# Tuning a nanobody against an iron-sulfur cluster assembly accessory protein

The target is an iron-sulfur cluster assembly accessory protein from Hyphomicrobiales.

Target sequence: MNFTITPAAEKFVRLMLRADGGATSGFRLAVTPGGCSGLSADIAVLPAPSAGDAIVERNGVRFFLPAESRLLLDGVTIDFADTPAQTGLVFRDPKARSCSSHG

Starting nanobody, numbered sequentially: DVQLVESGGGLVQAGGSLRLSCAASGFNFIKFYMYWGRQAPGKGREWVSGITLLGSETAYASSVKGRFTISRDNAKNTLYLQMNNLKPEDTALYYCAKTAPPPLEEPPLEDFDYWGQGTQVTVSS

Modelled complex:
């Protein structure tokens, strides 16, 4: 499975690992399908992977990924938004259907 | 356990400057918008300033805009307030607060998850 993480998202994840983690900790990213915004995630810093998780490294960052997350993240770019309108991880999936509001 | 510890207050002459710090521990600092508030003697609490998770946006009460600057150092779990051109009406107990992301500007005080004990700023004329 193949995903990309932007510098903004990487900085956020590293700061979370520093705040909550130890030497063996990883960033657990439980991704689920989420409405017209595409994907949503439940995130946690854990000392070890949960049952069924894979350990995946990107840019020296350790991720713990459940099976569904590994499937959903393929081809996805993980970004971070820091505005009152949108705050948190943003998943940019070129395969996702587009949601546009004209109203 | 959640702790917010403010420091940097003191007695200063009008026109002077102070830099307040707020050291955070016991929670994941980067997951929260952070705020400064103040309480003048005999008054209710007043929102002063707010900042987003990574500091991309900031907001200020009209009474301090252009004089105060909020910032955060997420690597040090520390929030700051640079206060310039201080006035006697800035005399107050200054405290930091956290909440889940809500309106950045002038959020309702009851929406805050936790408050620090505060640091006293006294501005003499």
């Amino acid at each position: 499975m193949n995903f990309t993480i932007t510098p903004a998202a990487e900085k956020f994840v590293r700061l979370m690992l520093r705040a909550d983690g130890g030497a063996t900790s990883g960033f657990r990213l439980a991704v689920t399908p989420g409405g017209c915004s595409g994907l949503s995630a439940d995130i946690a810093v854990l000392p070890a992977p949960s049952a069924g998780d894979a350990i995946v490294e990107r840019n020296g960052v350790r991720f713990f990924l459940p099976a569904e997350s590994r499937l959903l993240l393929d081809g996805v770019t993980i970004d971070f938004a820091d505005t009152p309108a949108q705050t948190g991880l943003v998943f940019r999936d070129p395969k996702a259907r587009s949601c546009s509001s004209h109203g | 356990d959640v702790q917010l510890v403010e420091s940097g207050g003191g007695l200063v002459q009008a026109g002077g400057s102070l830099r307040l710090s707020c050291a955070a521990s016991g929670f994941n600092f980067i997951k929260f918008y952070m705020y400064w508030g103040r309480q003048a003697p005999g008054k209710g609490r007043e929102w002063v300033s707010g900042i987003t998770l990574l500091g991309s946006e900031t907001a200020y009460a009209s009474s301090v805009k252009g004089r105060f600057t909020i910032s955060r150092d997420n690597a040090k779990n520390t929030l700051y307030l640079q206060m310039n051109n201080l006035k006697p009406e800035d005399t107050a107990l200054y405290y930091c607060a956290k909440t889940a992301p809500p309106p950045l500007e002038e959020p309702p005080l009851e929406d805050f998850d936790y408050w620090g004990q505060g640091t006293q700023v006294t501005v003499s004329s």

Every structure and binding outcome here comes from computation, not from experiment.

## Step 1: L to F at position 53, L to M at 54, E to Q at 57

Problem: In the binder's CDR2 loop, L53 touches target T87, L54 touches target F80 and D82, and E57 touches target T83. Tighter or looser binding after these changes?

Solution: Looser, by prediction. No reliable pose emerges, so contacts cannot explain the loss.

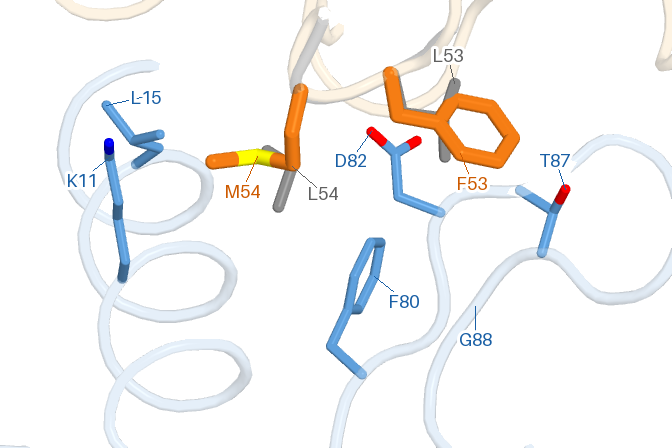
L to F at 53 and L to M at 54, overlaid on the earlier pose near target F80, D82 and T87, with old side chains gray, new ones orange and target residues blue. Throughout, dashed lines are the polar contacts of just the one model drawn; a bond that most other predictions lack is treated as absent in the text.

## Step 2: I to V at position 30, K to L at 31, T to A at 99

Problem: In CDR1, I30 rests on F12 and L15 of a target helix, and K31 on target M16. T99 in CDR3 has no steady contact. Would you expect these changes to help engagement?

Solution: No, predicted engagement is about the same, so the starting design remains the current lead. V30 keeps both contacts, and L31 meets target F12 and M16. The helix seems to tolerate different aliphatic partners.

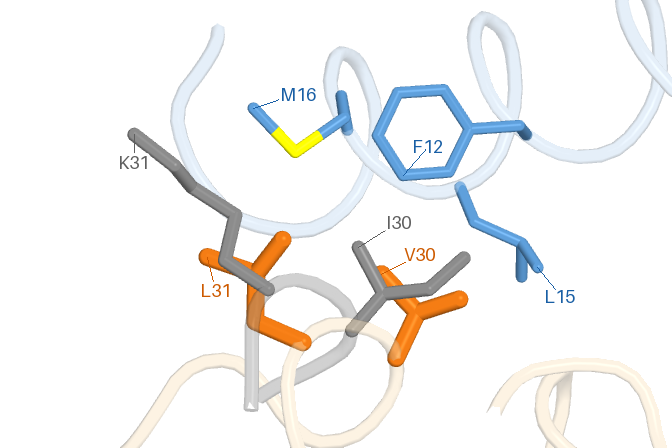
I to V at 30 and K to L at 31, beside target F12, L15 and M16.

## Step 3: K to T at position 31, Y to M at 33, L to V at 53

Problem: Binder K31 touches target M16, and L53 touches target T87. Y33 in CDR1 hydrogen-bonds to the target's T87 and T83 backbone. Your verdict: tighter, looser or the same?

Solution: Looser in the model, with no trustworthy pose. Shorter side chains at 31 and 53, or the missing ring at 33, may leave gaps.

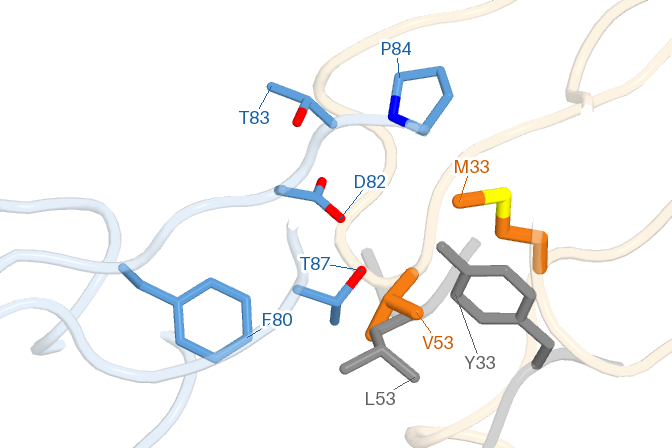
Y to M at 33 and L to V at 53, near target D82, T83 and T87.

## Step 4: I to Y at position 30, T to R at 52

Problem: Binder I30 lies against target F12 and L15, while T52 in CDR2 hydrogen-bonds to target D82. What consequence do you predict for engagement?

Solution: Weaker engagement is expected, and the pose is uncertain. Arginine can pair with aspartate, but either larger residue may crowd its site.

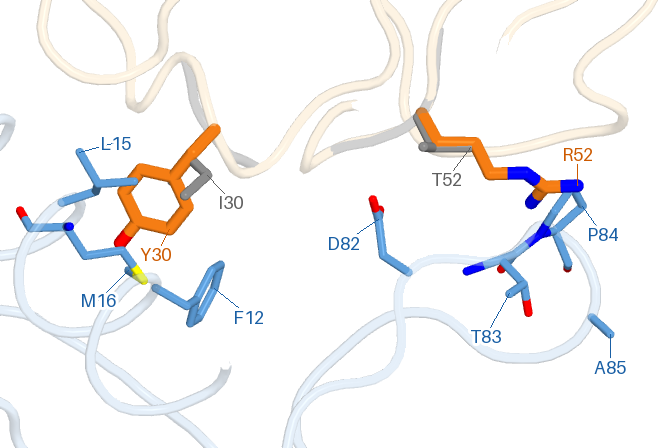
I to Y at 30 and T to R at 52, overlaid on the earlier pose near target F12, L15 and D82.

## Step 5: Y to G at position 33, T to Q at 52

Problem: Binder Y33 hydrogen-bonds to target T83 and T87, and binder T52 to target D82. Is binding tighter or looser afterward?

Solution: Predicted binding is looser, without a dependable pose. Glycine removes the ring, and glutamine may put its polar group too far out.

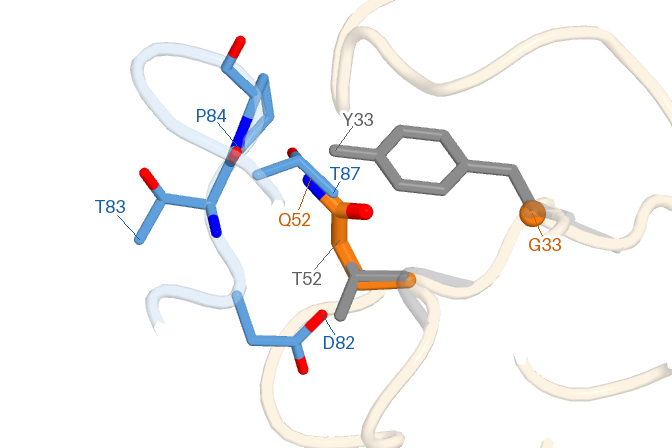
Y to G at 33 and T to Q at 52, overlaid on the earlier pose near target D82, T83 and T87.

## Step 6: I to V at position 30, S to W at 56

Problem: Binder I30 touches target F12 and L15. S56 in CDR2 hydrogen-bonds to target D82 through both side chain and backbone. Should this pair help?

Solution: Yes, it is predicted to help, and it becomes the current lead. V30 adds target M16 to its contacts. W56 loses the side-chain bond, keeps the backbone one and lies against target A81 and D82. The broad ring plausibly buries more surface, though neither change is tested alone.

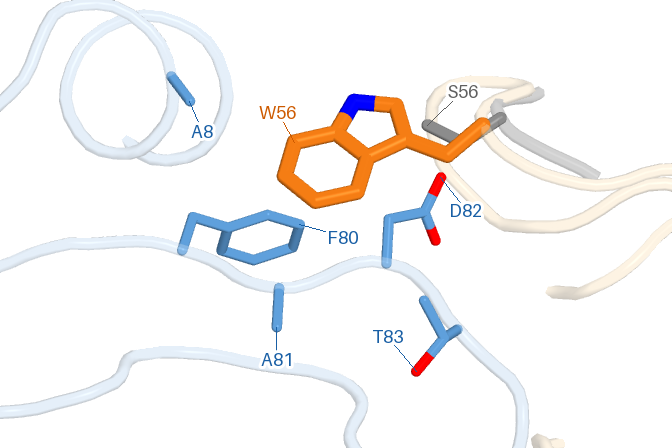
S to W at 56, near target F80, A81 and D82.

## Step 7: K to A at position 31, Y to G at 33

Problem: Binder K31 leans on target M16, and Y33 hydrogen-bonds to target T87. Tighter, looser or the same?

Solution: Far looser, the model predicts, and it finds no convincing pose. Trimming both side chains probably strips away too much CDR1 surface.

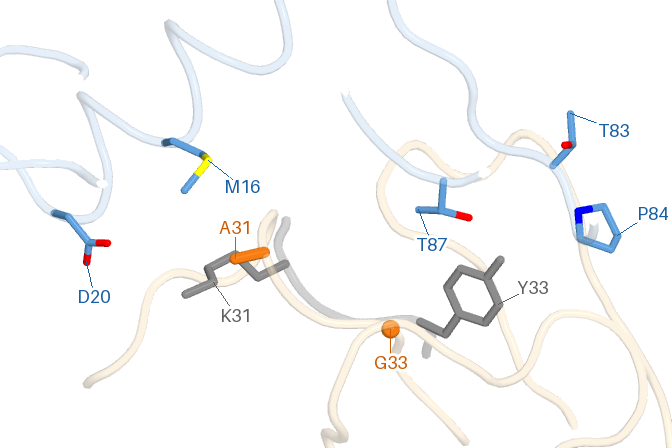
K to A at 31 and Y to G at 33, near target M16 and T87.

## Step 8: N to R at position 28, W to N at 56

Problem: N28 in CDR1 hydrogen-bonds to target D20, and binder W56 covers target A81 and D82. What happens to engagement?

Solution: It is predicted to weaken greatly, leaving the pose unresolved. Any attraction between arginine and target D20 may be outweighed by poor fit or the lost ring.

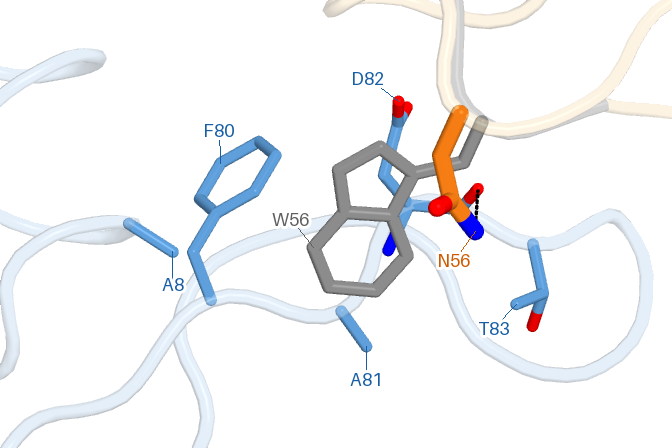
W to N at 56, near target A81 and D82.

## Step 9: N to S at position 28, Y to N at 33, L to I at 53

Problem: Binder N28 hydrogen-bonds to target D20, while Y33 and L53 both contact target T87. Tighter or looser after these changes?

Solution: Much looser by prediction, with no secure placement. The shorter polar residues may miss their partners, and isoleucine's branching may fit poorly.

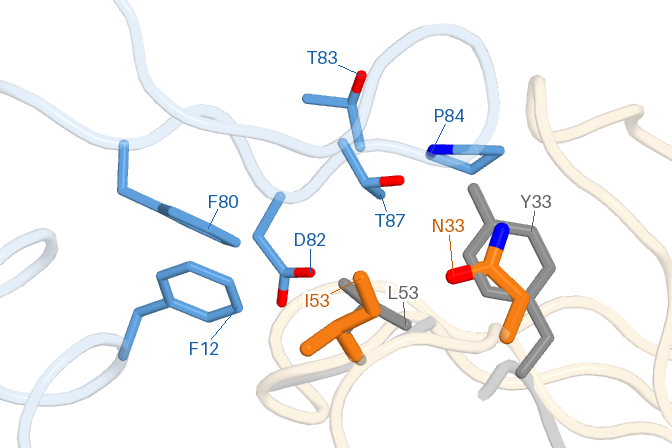
Y to N at 33 and L to I at 53, near target D82 and T87.

## Step 10: Y to F at position 33, L to D at 109

Problem: Binder Y33 hydrogen-bonds to target T87, and L109 in CDR3 has no lasting target contact. Would you expect these changes to help?

Solution: Yes, the model favors them, and both join the current lead. F33 gives up the hydrogen bond and nestles against target P84 and T87, suggesting that the ring matters more than the hydroxyl. D109 makes no steady contact, but could contribute indirectly.

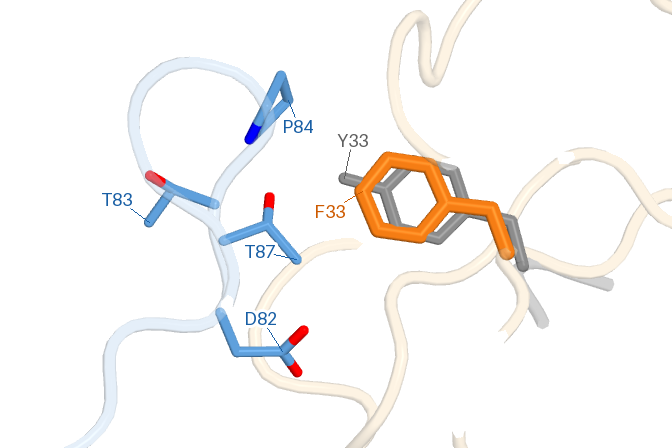
Y to F at 33, near target P84 and T87.

## Step 11: K to R at position 31, T to A at 99, P to G at 102

Problem: Binder K31 touches target M16. In CDR3, T99 has no steady partner and P102 grazes target P84. What is your verdict on binding?

Solution: Tighter, as computed, and all three changes carry forward. R31 keeps target M16 and also reaches I43 on a target strand. A99 and G102 gain no contacts. Arginine's longer reach may help, but so might a reshaped CDR3.

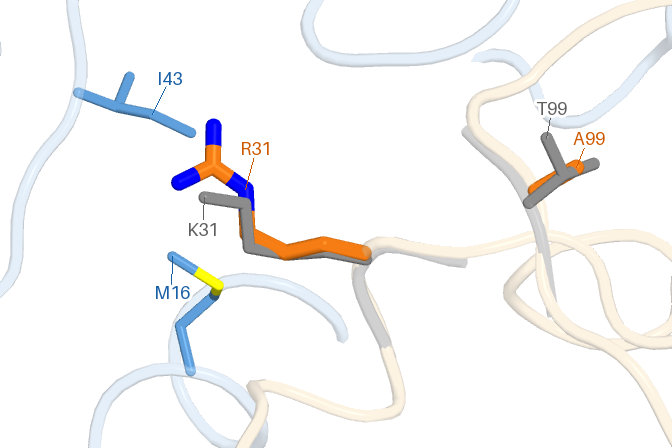
K to R at 31 and T to A at 99, with target M16 and I43.

## Step 12: F to R at position 33, L to N at 54, E to W at 57

Problem: Binder F33 meets target P84 and T87, L54 meets target F80, and E57 meets target T83. How should engagement respond?

Solution: Much weaker engagement is predicted, with no credible pose. Polar replacements at 33 and 54 likely spoil nonpolar packing, and tryptophan may crowd position 57.

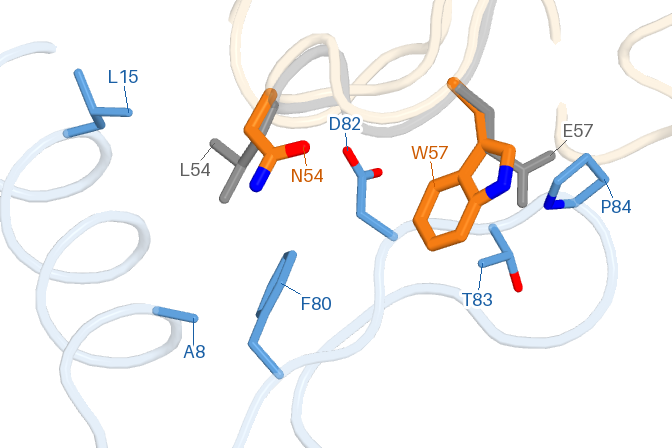
L to N at 54 and E to W at 57, overlaid on the earlier pose near target F80 and T83.

## Step 13: L to Q at position 54, W to I at 56

Problem: Binder L54 and W56 now both touch target F80, and W56 also covers target A81 and D82. Tighter or looser?

Solution: Far looser in the model, which cannot place the binder reliably. A more polar residue and a smaller one may cover target F80 poorly.

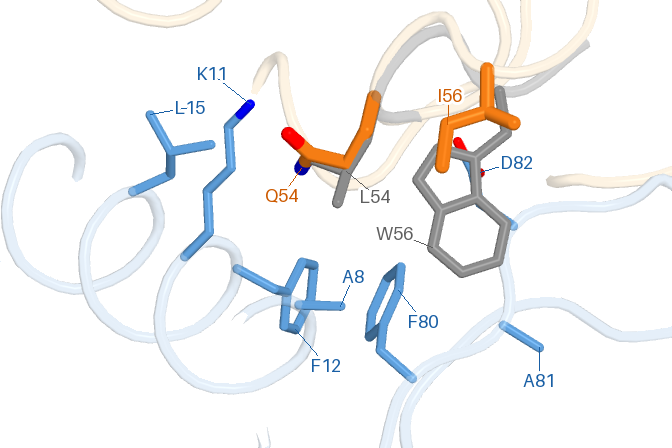
L to Q at 54 and W to I at 56, overlaid on the earlier pose near target F80, A81 and D82.

## Step 14: W to T at position 56, P to L at 101

Problem: Binder W56 spans target F80 to D82, and P101 in CDR3 rests on target T87. Will these changes help engagement?

Solution: No, they are predicted to hinder it severely, and no clear pose results. Losing either tryptophan's surface or proline's rigidity could be responsible.

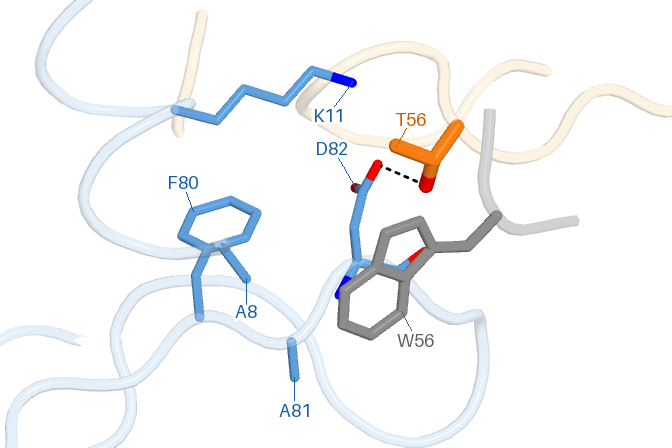
W to T at 56, near target F80, A81 and D82.

## Step 15: F to H at position 33, L to Y at 53

Problem: Binder F33 and L53 share target T87, and F33 also touches target P84. Is binding tighter, looser or the same?

Solution: Much looser by prediction, with the pose in doubt. Histidine may be too polar for this patch, or tyrosine too bulky.

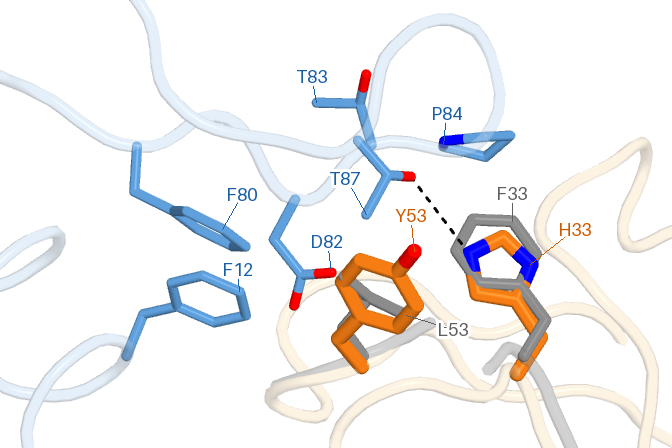
F to H at 33 and L to Y at 53, near target P84 and T87.

## Step 16: F to S at position 33, T to S at 52

Problem: Binder F33 sits against target P84 and T87. Binder T52 hydrogen-bonds to both the backbone and side chain of target D82. What do you predict for engagement?

Solution: Far weaker engagement is expected, and no firm pose appears. Serine preserves the hydroxyl at 52, so the lost ring is a natural suspect, although the two effects cannot be separated.

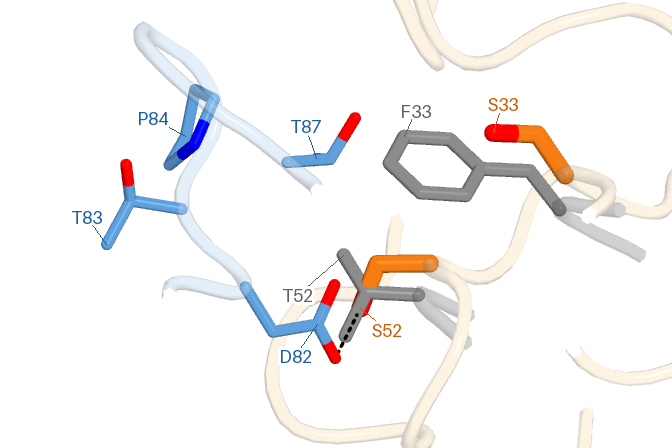
F to S at 33 and T to S at 52, near target D82, P84 and T87.

## Step 17: E to A at position 57, G to R at 102

Problem: Binder E57 rests on target T83, and G102 only brushes target P84. Tighter or looser after this pair?

Solution: Far looser, as modelled. A57 touches target T83 and P84, R102 still only brushes target P84, and L54 gains packing against target D82. However, F33 loses target P84 and W56 loses target A81, so the changes may unseat both rings.

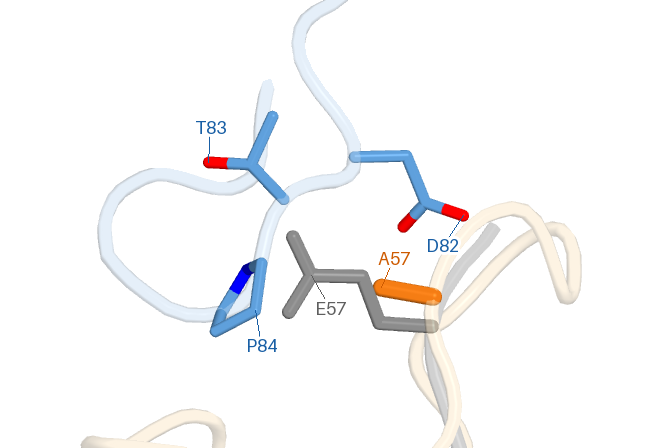
E to A at 57, near target T83 and P84.

## Step 18: E to D at position 57, P to L at 101

Problem: Binder E57 contacts target T83, and P101 contacts target T87. Should these changes help?

Solution: No, predicted engagement falls sharply. D57 shifts to target P84, L101 has no steady contact, and F33 again loses target P84. Added packing by N28 on target D20 and L54 on target D82 apparently cannot compensate. Since charge is preserved, shape is the likelier cause.

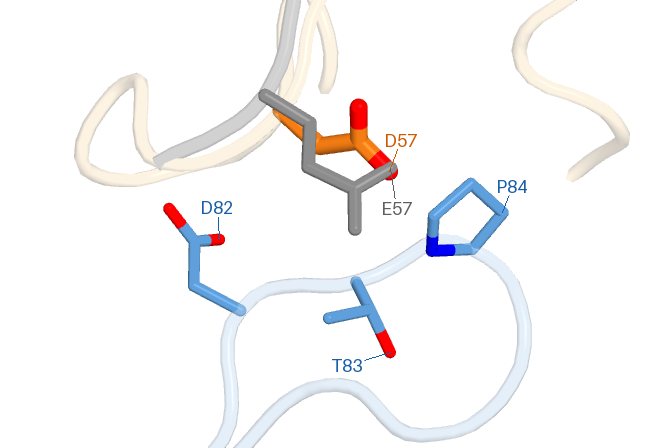
E to D at 57, near target T83 and P84.

## Step 19: N to D at position 28, L to I at 54

Problem: Binder N28 hydrogen-bonds to target D20. Binder L54 touches target F80 and bonds through its backbone to target D82. Tighter, looser or the same?

Solution: Far looser by prediction. D28 loses the hydrogen bond and merely skims target A19, while V30 loses target M16. I54 keeps its contacts and, like L53, gains packing against target D82. Repulsion between binder D28 and target D20 is a plausible cause, though not an isolated one.

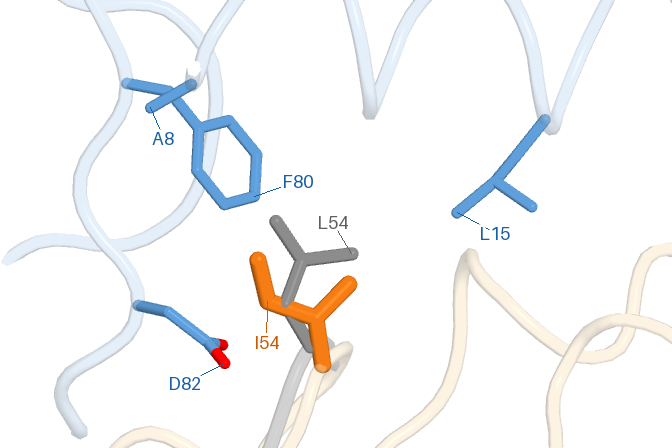
L to I at 54, near target F80 and D82.

## The final design and what this target wants

The best design is the lead from step 11: DVQLVESGGGLVQAGGSLRLSCAASGFNFVRFFMYWGRQAPGKGREWVSGITLLGWETAYASSVKGRFTISRDNAKNTLYLQMNNLKPEDTALYYCAKAAPGPLEEPPDEDFDYWGQGTQVTVSS

It carries I to V at position 30, K to R at 31, Y to F at 33, S to W at 56, T to A at 99, P to G at 102 and L to D at 109. Its predicted binding is far better than the starting design's, and its modelled interface is moderately confident.

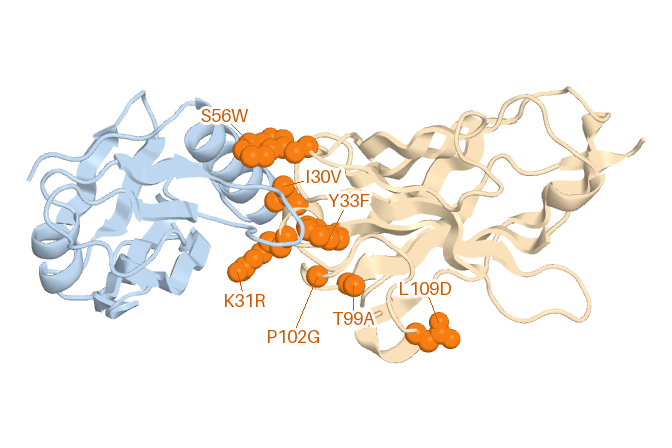
The final complex, with the target pale blue, the binder pale orange and side chains that differ from the start as orange spheres.

The predictions favor a CDR2 that surrounds target D82 with hydrogen bonds, from T52 and from the backbone of positions 53 to 56. Around it they favor nonpolar packing: leucine at 54 and tryptophan at 56 on target F80, phenylalanine at 33 on target P84 and T87, and leucine at 53 and proline at 101 on target T87. Glutamate stays at 57, against target T83.

Along the target helix, they favor a neutral hydrogen-bond donor at 28 facing target D20, a compact aliphatic residue at 30, and a long side chain such as arginine at 31. Binder N74 and L104, never varied, touch target L15 and P84 respectively.

The predictions argue against small or strongly polar residues at 33, bulky ones at 52 or 53, polar ones at 54, an acid at 28, and replacing W56, E57 or P101. Because every step combines changes, these preferences for single positions remain inferences.